The starting design was a 93-residue minibinder directed against a RelE/ParE family toxin from a type II toxin-antitoxin system of Bacteroidota.

Target sequence: MPLKYLLSREAEDDLLDAYDWYEQQRVGLGEEFLESMESARETILKNPETYRIRYKKRIRAFLVNRFPYLILYILENETVNVVAIFHTSRNPRILIKRFGK

Starting design: MKKLIRELYRALLENKENPNLAYAYMIAVLVEAVEEDEDEEEGEEVEKIADVLDELMKKNKKRRGKKGGPNGESWQFPFEDMAEAFEKVLNEE

All structures and binding effects described here were predicted by computation, not measured in a laboratory. Residues belong to the binder unless identified as the target's.

Helix 2 formed the core of the interface, laying Ala24, Ile27, Ala28, Leu30, Val31 and Val34 across a hydrophobic surface that included target Ile53, Ile59, Leu70, Pro92, Ile96 and Phe99. Glu32 hydrogen-bonded to the backbone of target Arg58 and Ile59. From helix 3, Glu47, Asp51 and Asp54 formed salt bridges with target Arg93, while the following loop reached target Ser89 and Arg90.

Each round modified the parent sequence, meaning the best design up to that point, and was compared with it. Substitutions were carried forward only where stated.

## Round 1: Y25A and L53F

The Y25A/L53F variant was predicted to be a far better binder and became the parent sequence. In helix 3, Phe53 kept leucine's contact with target Pro92 and also reached target Ile96. In helix 2, Ala25 largely gave up tyrosine's packing on target Ile53, but Ile27 and Ala28 gained contacts with target Leu72 and Ile59, respectively. Removing the bulky ring may have let the helix settle, although neither substitution was tested alone.

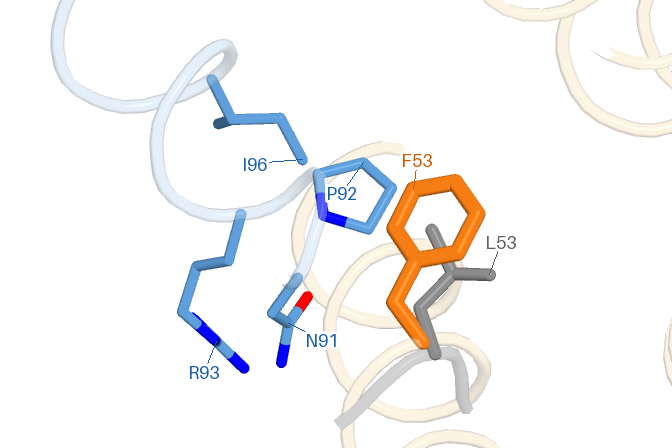
L53F, with the old side chain in gray, the new one in orange, and target Asn91, Pro92, Arg93 and Ile96 in blue. In every panel, a dashed line is a polar contact in that particular model; a bond that most other predictions lack is treated as absent in the text.

## Round 2: G65I and K67L

With the loop substitutions G65I and K67L, predicted binding strength fell sharply. In the parent sequence, Lys67 lay against target Trp21, Tyr22 and His87, whereas leucine found no lasting partner. Ile65 reached target Pro68, but that apparently could not offset the lost contacts or the loss of glycine's flexibility.

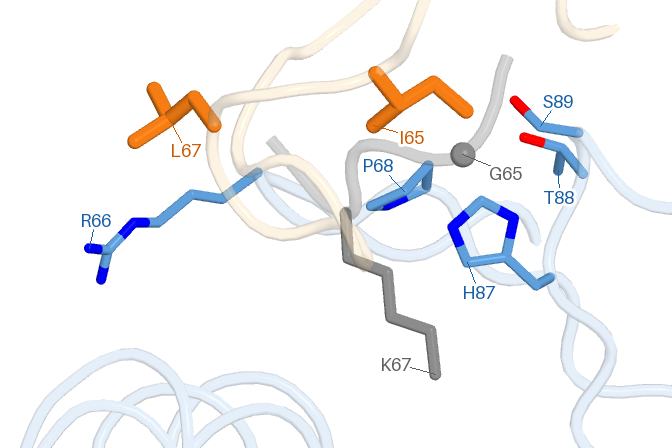
K67L and G65I near target Arg66, Pro68 and His87, with the old binder overlaid on the new pose.

## Round 3: E14D and E73R

In terms of predicted binding, E14D with E73R was a step backward. Glu14 in helix 1 had formed a salt bridge with target Arg54, which aspartate lost, probably because it is one carbon shorter. Loop position 73 made no stable target contact before or after.

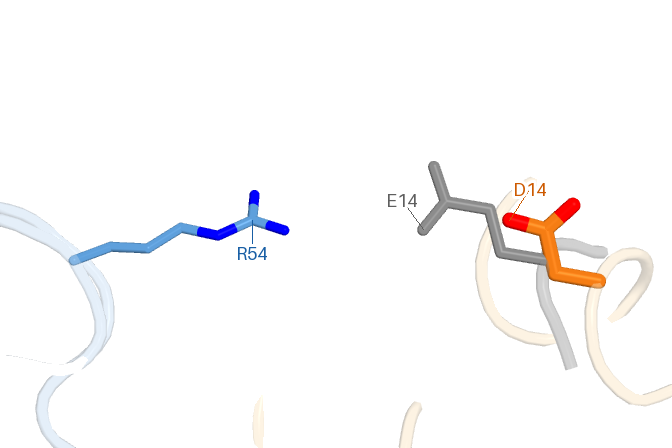
E14D and target Arg54.

## Round 4: E35K and D54T

For modelled binding, E35K with D54T was harmful. In helix 3, Thr54 preserved a hydrogen bond to target Asn91 but, being neutral, lost the salt bridge to target Arg93. In helix 2, Lys35 packed against target Ile59 and Phe99, which glutamate had only grazed, while Glu32 lost its hydrogen bond to the backbone of target Arg58.

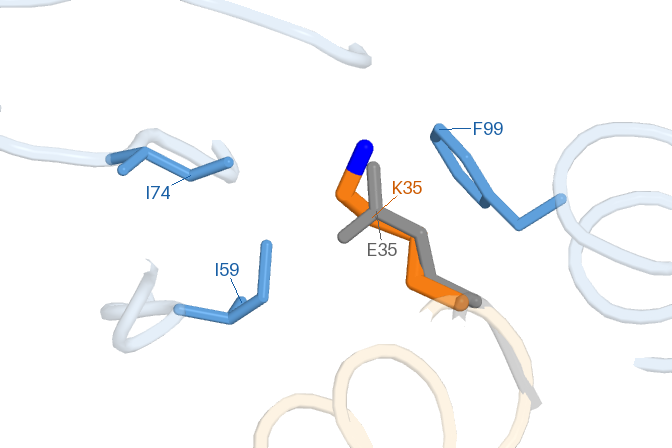
E35K with target Ile59, Ile74 and Phe99.

## Round 5: E36L and D54N

E36L with D54N was expected to weaken the complex. Leu36 in helix 2 still touched target Lys56 but could not pair with its charge. Asn54 lost both the salt bridge to target Arg93 and the hydrogen bond to target Asn91. As in round 4, the basic target surface appeared to prefer acidic partners.

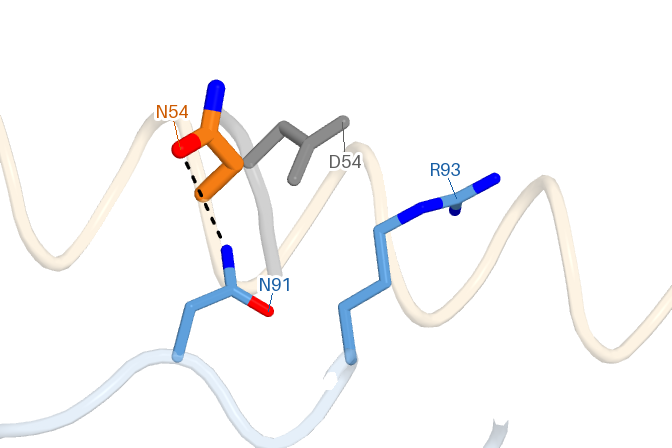
D54N with target Asn91 and Arg93.

## Round 6: K3E and A28Q

When K3E and A28Q were introduced, the computed verdict was impaired binding. Position 3 in helix 1 stayed out of the interface. Gln28 added contacts with target Ile53 and Lys57 and a hydrogen bond to the backbone of target Ile59, but Glu32 stopped packing on that isoleucine. The longer side chain may have competed with its neighbor.

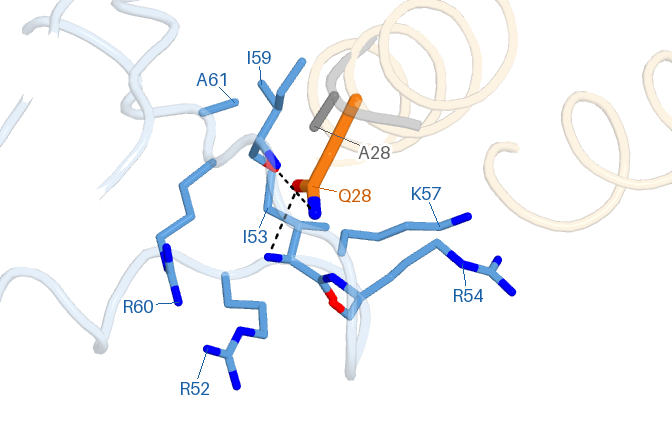
A28Q among target residues including Ile53, Lys57 and Ile59.

## Round 7: A50Q and K67T

The A50Q/K67T variant looked like a worse binder in the prediction. In helix 3, Gln50 contacted target Ile96 in place of target Arg93, and the Asp51 salt bridge to that arginine disappeared. The short Thr67 only brushed target Trp21 and His87, where lysine had packed.

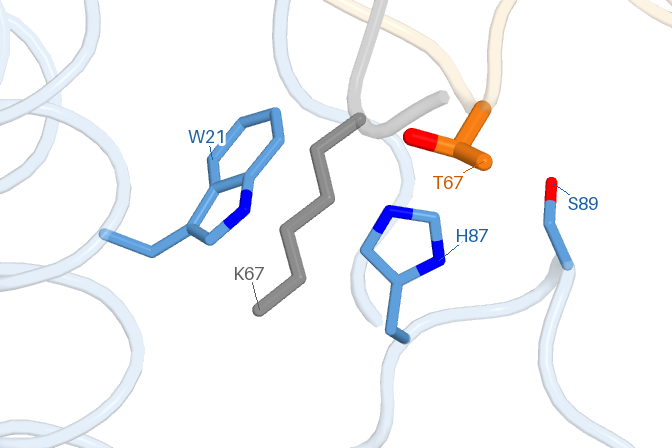
K67T near target Trp21, His87 and Ser89, with the old binder overlaid on the new pose.

## Round 8: K3M and A50I

For the K3M/A50I variant, computed binding strength dropped steeply. Met3 remained outside the interface. Ile50 touched target Pro92 and Ile96 as well as target Arg93, yet Asp51 again lost its salt bridge. Both enlargements of Ala50 thus suggested that bulk here disturbed the neighboring charge pair.

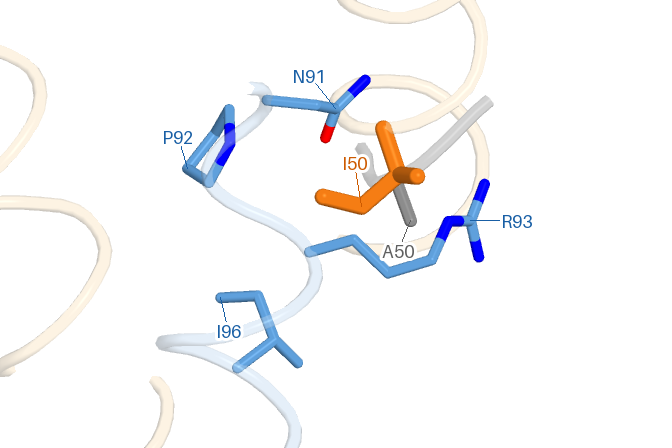
A50I with target Asn91, Pro92, Arg93 and Ile96.

## Round 9: A28L and W75Y

A28L with W75Y was a large step backward in predicted binding. Leu28 spread beyond target Ile59 to target Ile53, Arg60 and Ala61, while Ile27 lost target Leu72, possibly through crowding. In the loop, Tyr75 exchanged tryptophan's packing on target Pro68 and Thr88 for packing and a hydrogen bond at target Ser89.

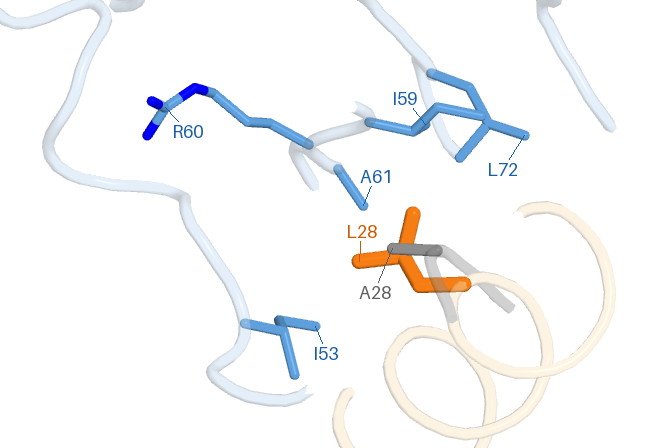
A28L with target Ile53, Ile59, Arg60, Ala61 and Leu72.

## Round 10: L30I and K67F

L30I with K67F was very harmful to modelled binding. Ile30 in helix 2 kept target Ile96 and added target Pro92. Phe67, however, retained only a glancing contact with target His87, and Trp75 came away from target Pro68. Like leucine and threonine, phenylalanine seemed a poor replacement for this lysine.

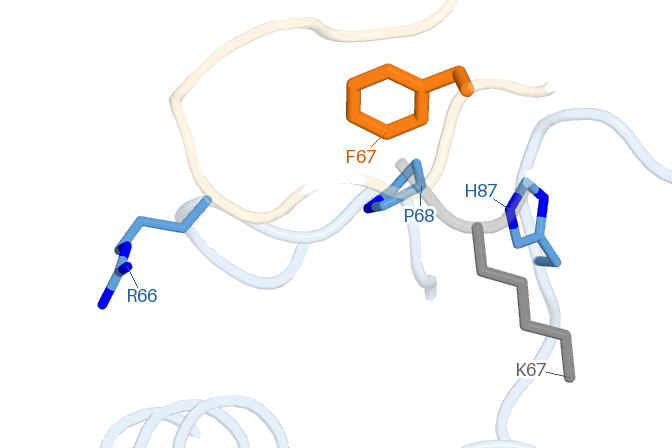
K67F near target Arg66, Pro68 and His87, with the old binder overlaid on the new pose.

## Round 11: V46I and Q76G

V46I with Q76G was expected to strengthen the complex, and both entered the parent sequence. Ile46 in helix 3 packed on target Ile96, as valine had. Gln76 had lacked a stable partner, whereas Gly76 made a backbone hydrogen bond to target Thr88, and Phe77 reached target Pro92. Glycine may have allowed a closer loop fit, though its effect was not isolated. Glu7 also gained a salt bridge to target Lys57.

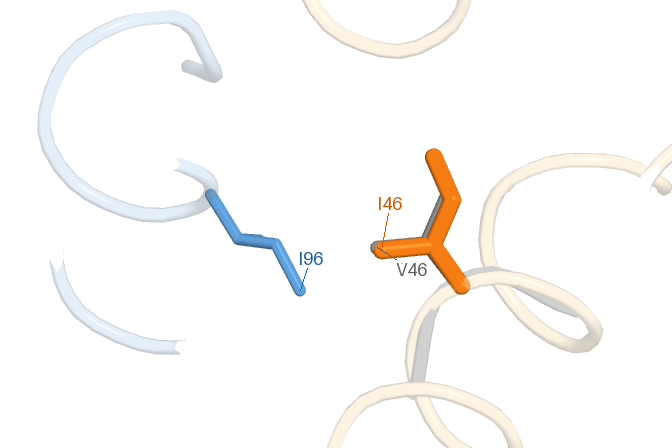
V46I and target Ile96.

## Round 12: E7R and L21V

With E7R and L21V, the prediction was for impaired binding. Reversing the charge at position 7 in helix 1 removed the salt bridge to target Lys57. Position 21 in helix 2 only skimmed target Leu63 with either side chain, so the charge reversal seemed the likelier cause.

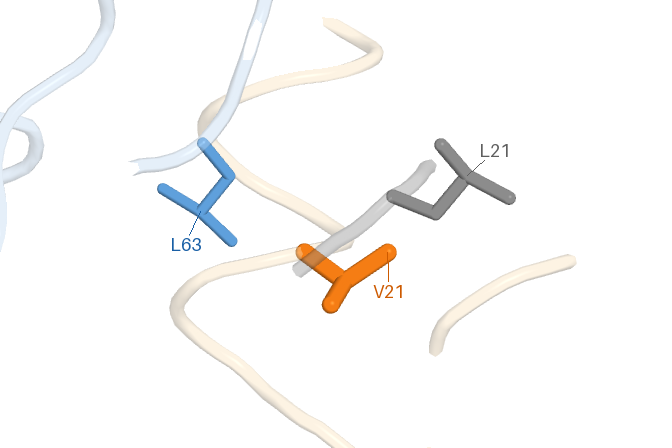
L21V and target Leu63.

## Round 13: A28G and E35Q

The A28G/E35Q variant was modelled as a far worse binder. Gly28 lost most of alanine's contact with target Ile59, and glycine also tends to destabilize helices. Gln35 rested on target Phe99 but gave up the salt bridge to target Arg58 that Glu35 made in this parent sequence.

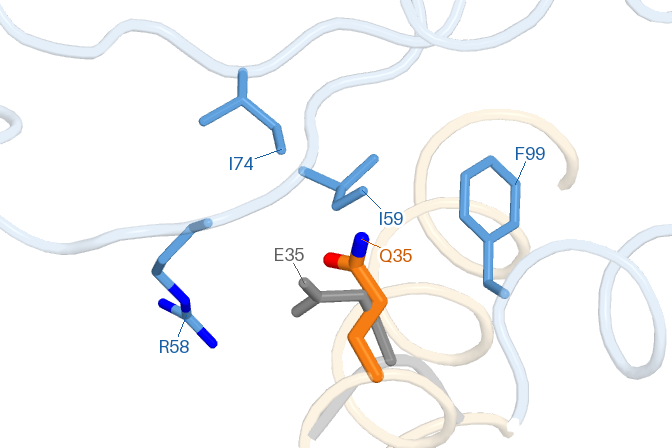
E35Q with target Arg58, Ile59, Ile74 and Phe99.

## Round 14: A28V and G68D

For the A28V/G68D variant, predicted binding strength stayed about the same, and the parent sequence was retained. Val28 packed on target Ile59 as alanine had, and loop position 68 remained marginal to target Trp21. Target Lys57 exchanged its salt bridge with binder Glu7 for one with binder Glu36, consistent with little net change.

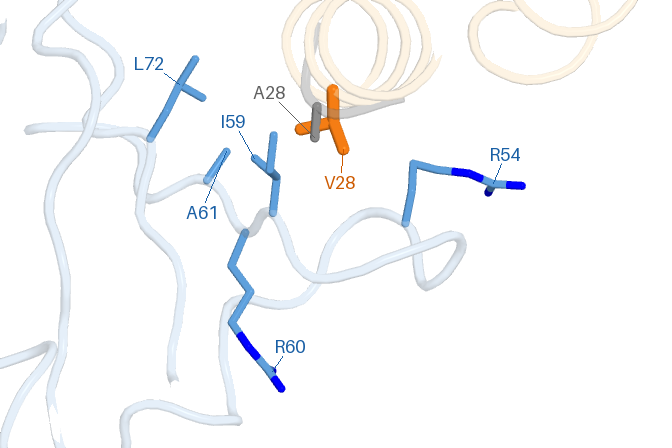
A28V with target Arg54, Ile59, Arg60, Ala61 and Leu72.

## Round 15: N20R and A28V

In terms of predicted binding, N20R with A28V was an improvement, and both were carried forward. Val28 now contacted target Ile53 and Lys57 as well as target Ile59. Arg20 in helix 2 touched target Leu63 less than asparagine had, but Leu21 gained target Ile53, and Ala11 and Glu14 engaged target Arg54. Because A28V had brought no gain alongside G68D, the outcome apparently depended on the accompanying substitution.

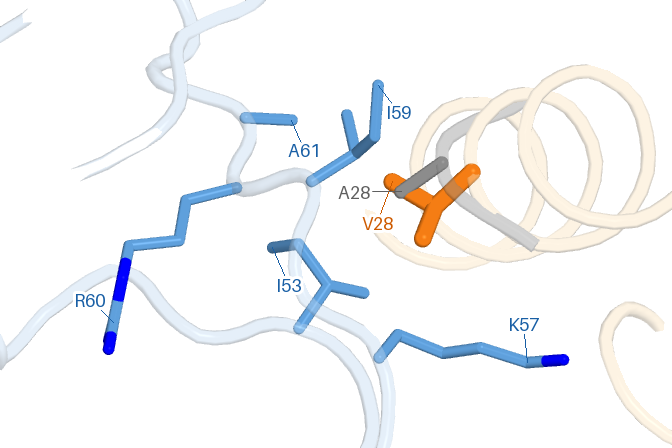
A28V with target Ile53, Lys57, Ile59, Arg60 and Ala61.

## Round 16: G68D and G69S

G68D with G69S was detrimental to computed binding. Neither loop glycine had held a steady contact, and their replacements formed backbone hydrogen bonds to target His87 and Trp21, respectively. However, Ala11 and Ala25 lost their packing on target Arg54, suggesting that the loop's gains came at a cost to the helices.

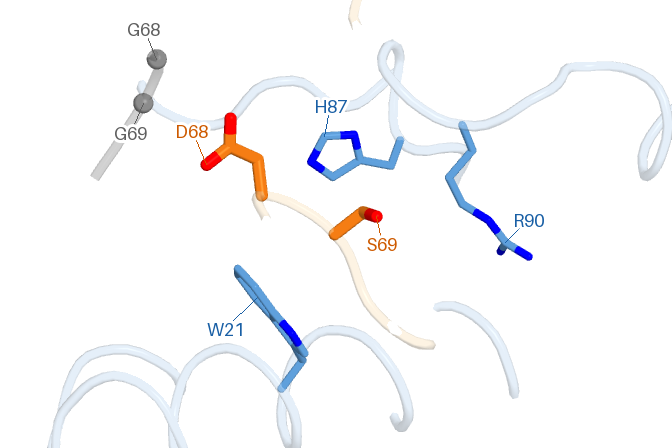
G68D and G69S near target Trp21, His87 and Arg90, with the old binder overlaid on the new pose.

## Round 17: V34T and G69S

V34T with G69S was expected to loosen the complex. Thr34 in helix 2 kept valine's contacts with target Ile96 and Phe99, but its hydroxyl probably suited that nonpolar patch less well. Ser69 scarcely reached target Trp21 and His87, and Glu14 lost its salt bridge to target Arg54.

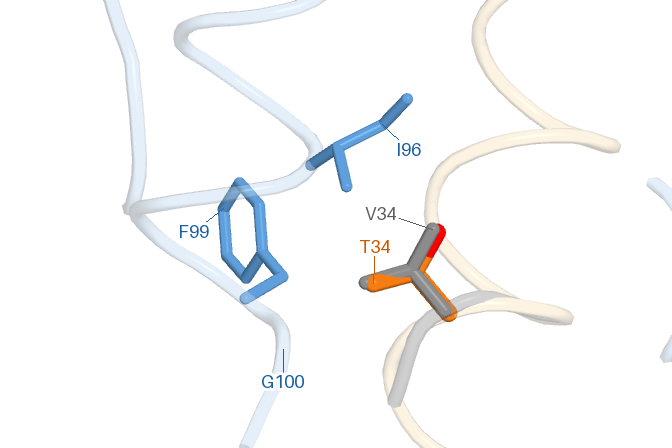
V34T with target Ile96, Phe99 and Gly100.

## Round 18: A50G and E73D

When A50G and E73D were introduced, the computed verdict was weaker binding. Gly50 kept a backbone hydrogen bond to target Arg93 but lost alanine's packing there. In this parent sequence, Glu73 lay against target Pro68 and hydrogen-bonded to target His87, whereas the shorter aspartate only grazed the proline.

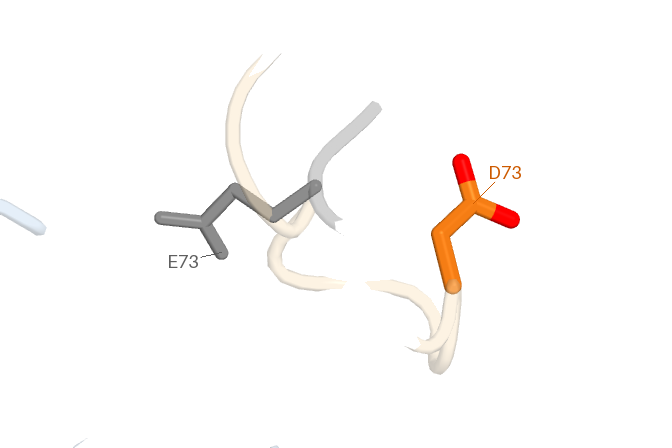
E73D, with the old binder overlaid on the new pose and no target residue close enough to draw.

## Round 19: V28N and E32R

The V28N/E32R variant was predicted to be a far worse binder. Polar Asn28 lost valine's packing on target Ile53 and Lys57 and hardly met target Ile59. Arg32 forfeited glutamate's hydrogen bonds to the backbone of target Arg58 and Ile59 and placed a positive charge beside that target arginine, probably adding repulsion.

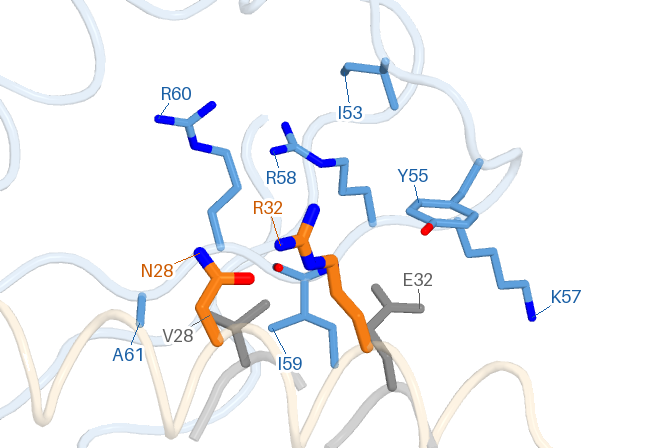
E32R and V28N among target residues including Ile53, Lys57, Arg58 and Ile59.

## The final design and the target's preferences

The best design came from round 15 and carried N20R, Y25A, A28V, V46I, L53F and Q76G. It was predicted to bind far better than the starting design, with a confidently modelled interface.

Final design: MKKLIRELYRALLENKENPRLAYAAMIVVLVEAVEEDEDEEEGEEIEKIADVFDELMKKNKKRRGKKGGPNGESWGFPFEDMAEAFEKVLNEE

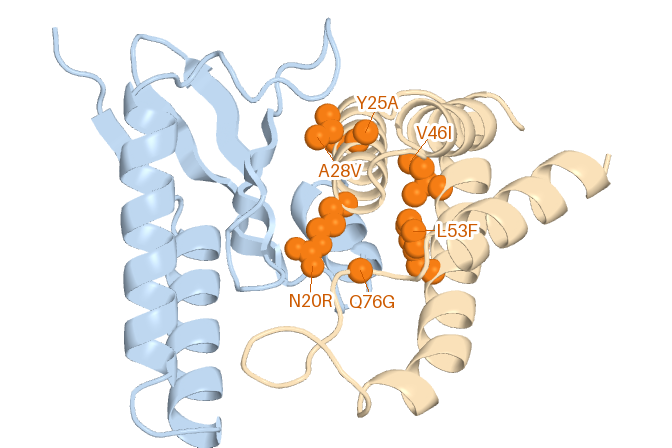
The final complex, with the target in pale blue, the binder in pale orange and side chains that differ from the start as orange spheres.

Because substitutions came in pairs, preferences at single positions remained inferences. The predictions favored a nonpolar face on helix 2, with Ala24, Ile27, Val28, Leu30, Val31 and Val34 covering the target's hydrophobic surface, supported by Ile46 and Phe53 on target Ile96 and Pro92. They favored alanine at positions 25 and 50, and valine or alanine at 28. Around this core, they favored acids: Glu14 for target Arg54, Glu35 for target Arg58, Glu32 for the backbone of target Arg58 and Ile59, and Glu47, Asp51 and Asp54 for target Arg93. The preferred loop kept Lys67 and Gly69 and placed Glu73, Trp75 and Gly76 around target Pro68, His87 and Thr88.

The predictions argued against shortening, neutralizing or reversing the interface acids, against glycine or long side chains at 28 and 50, and against polar residues at 28 and 34. Added contacts generally did not help when existing salt bridges or packing were lost in exchange.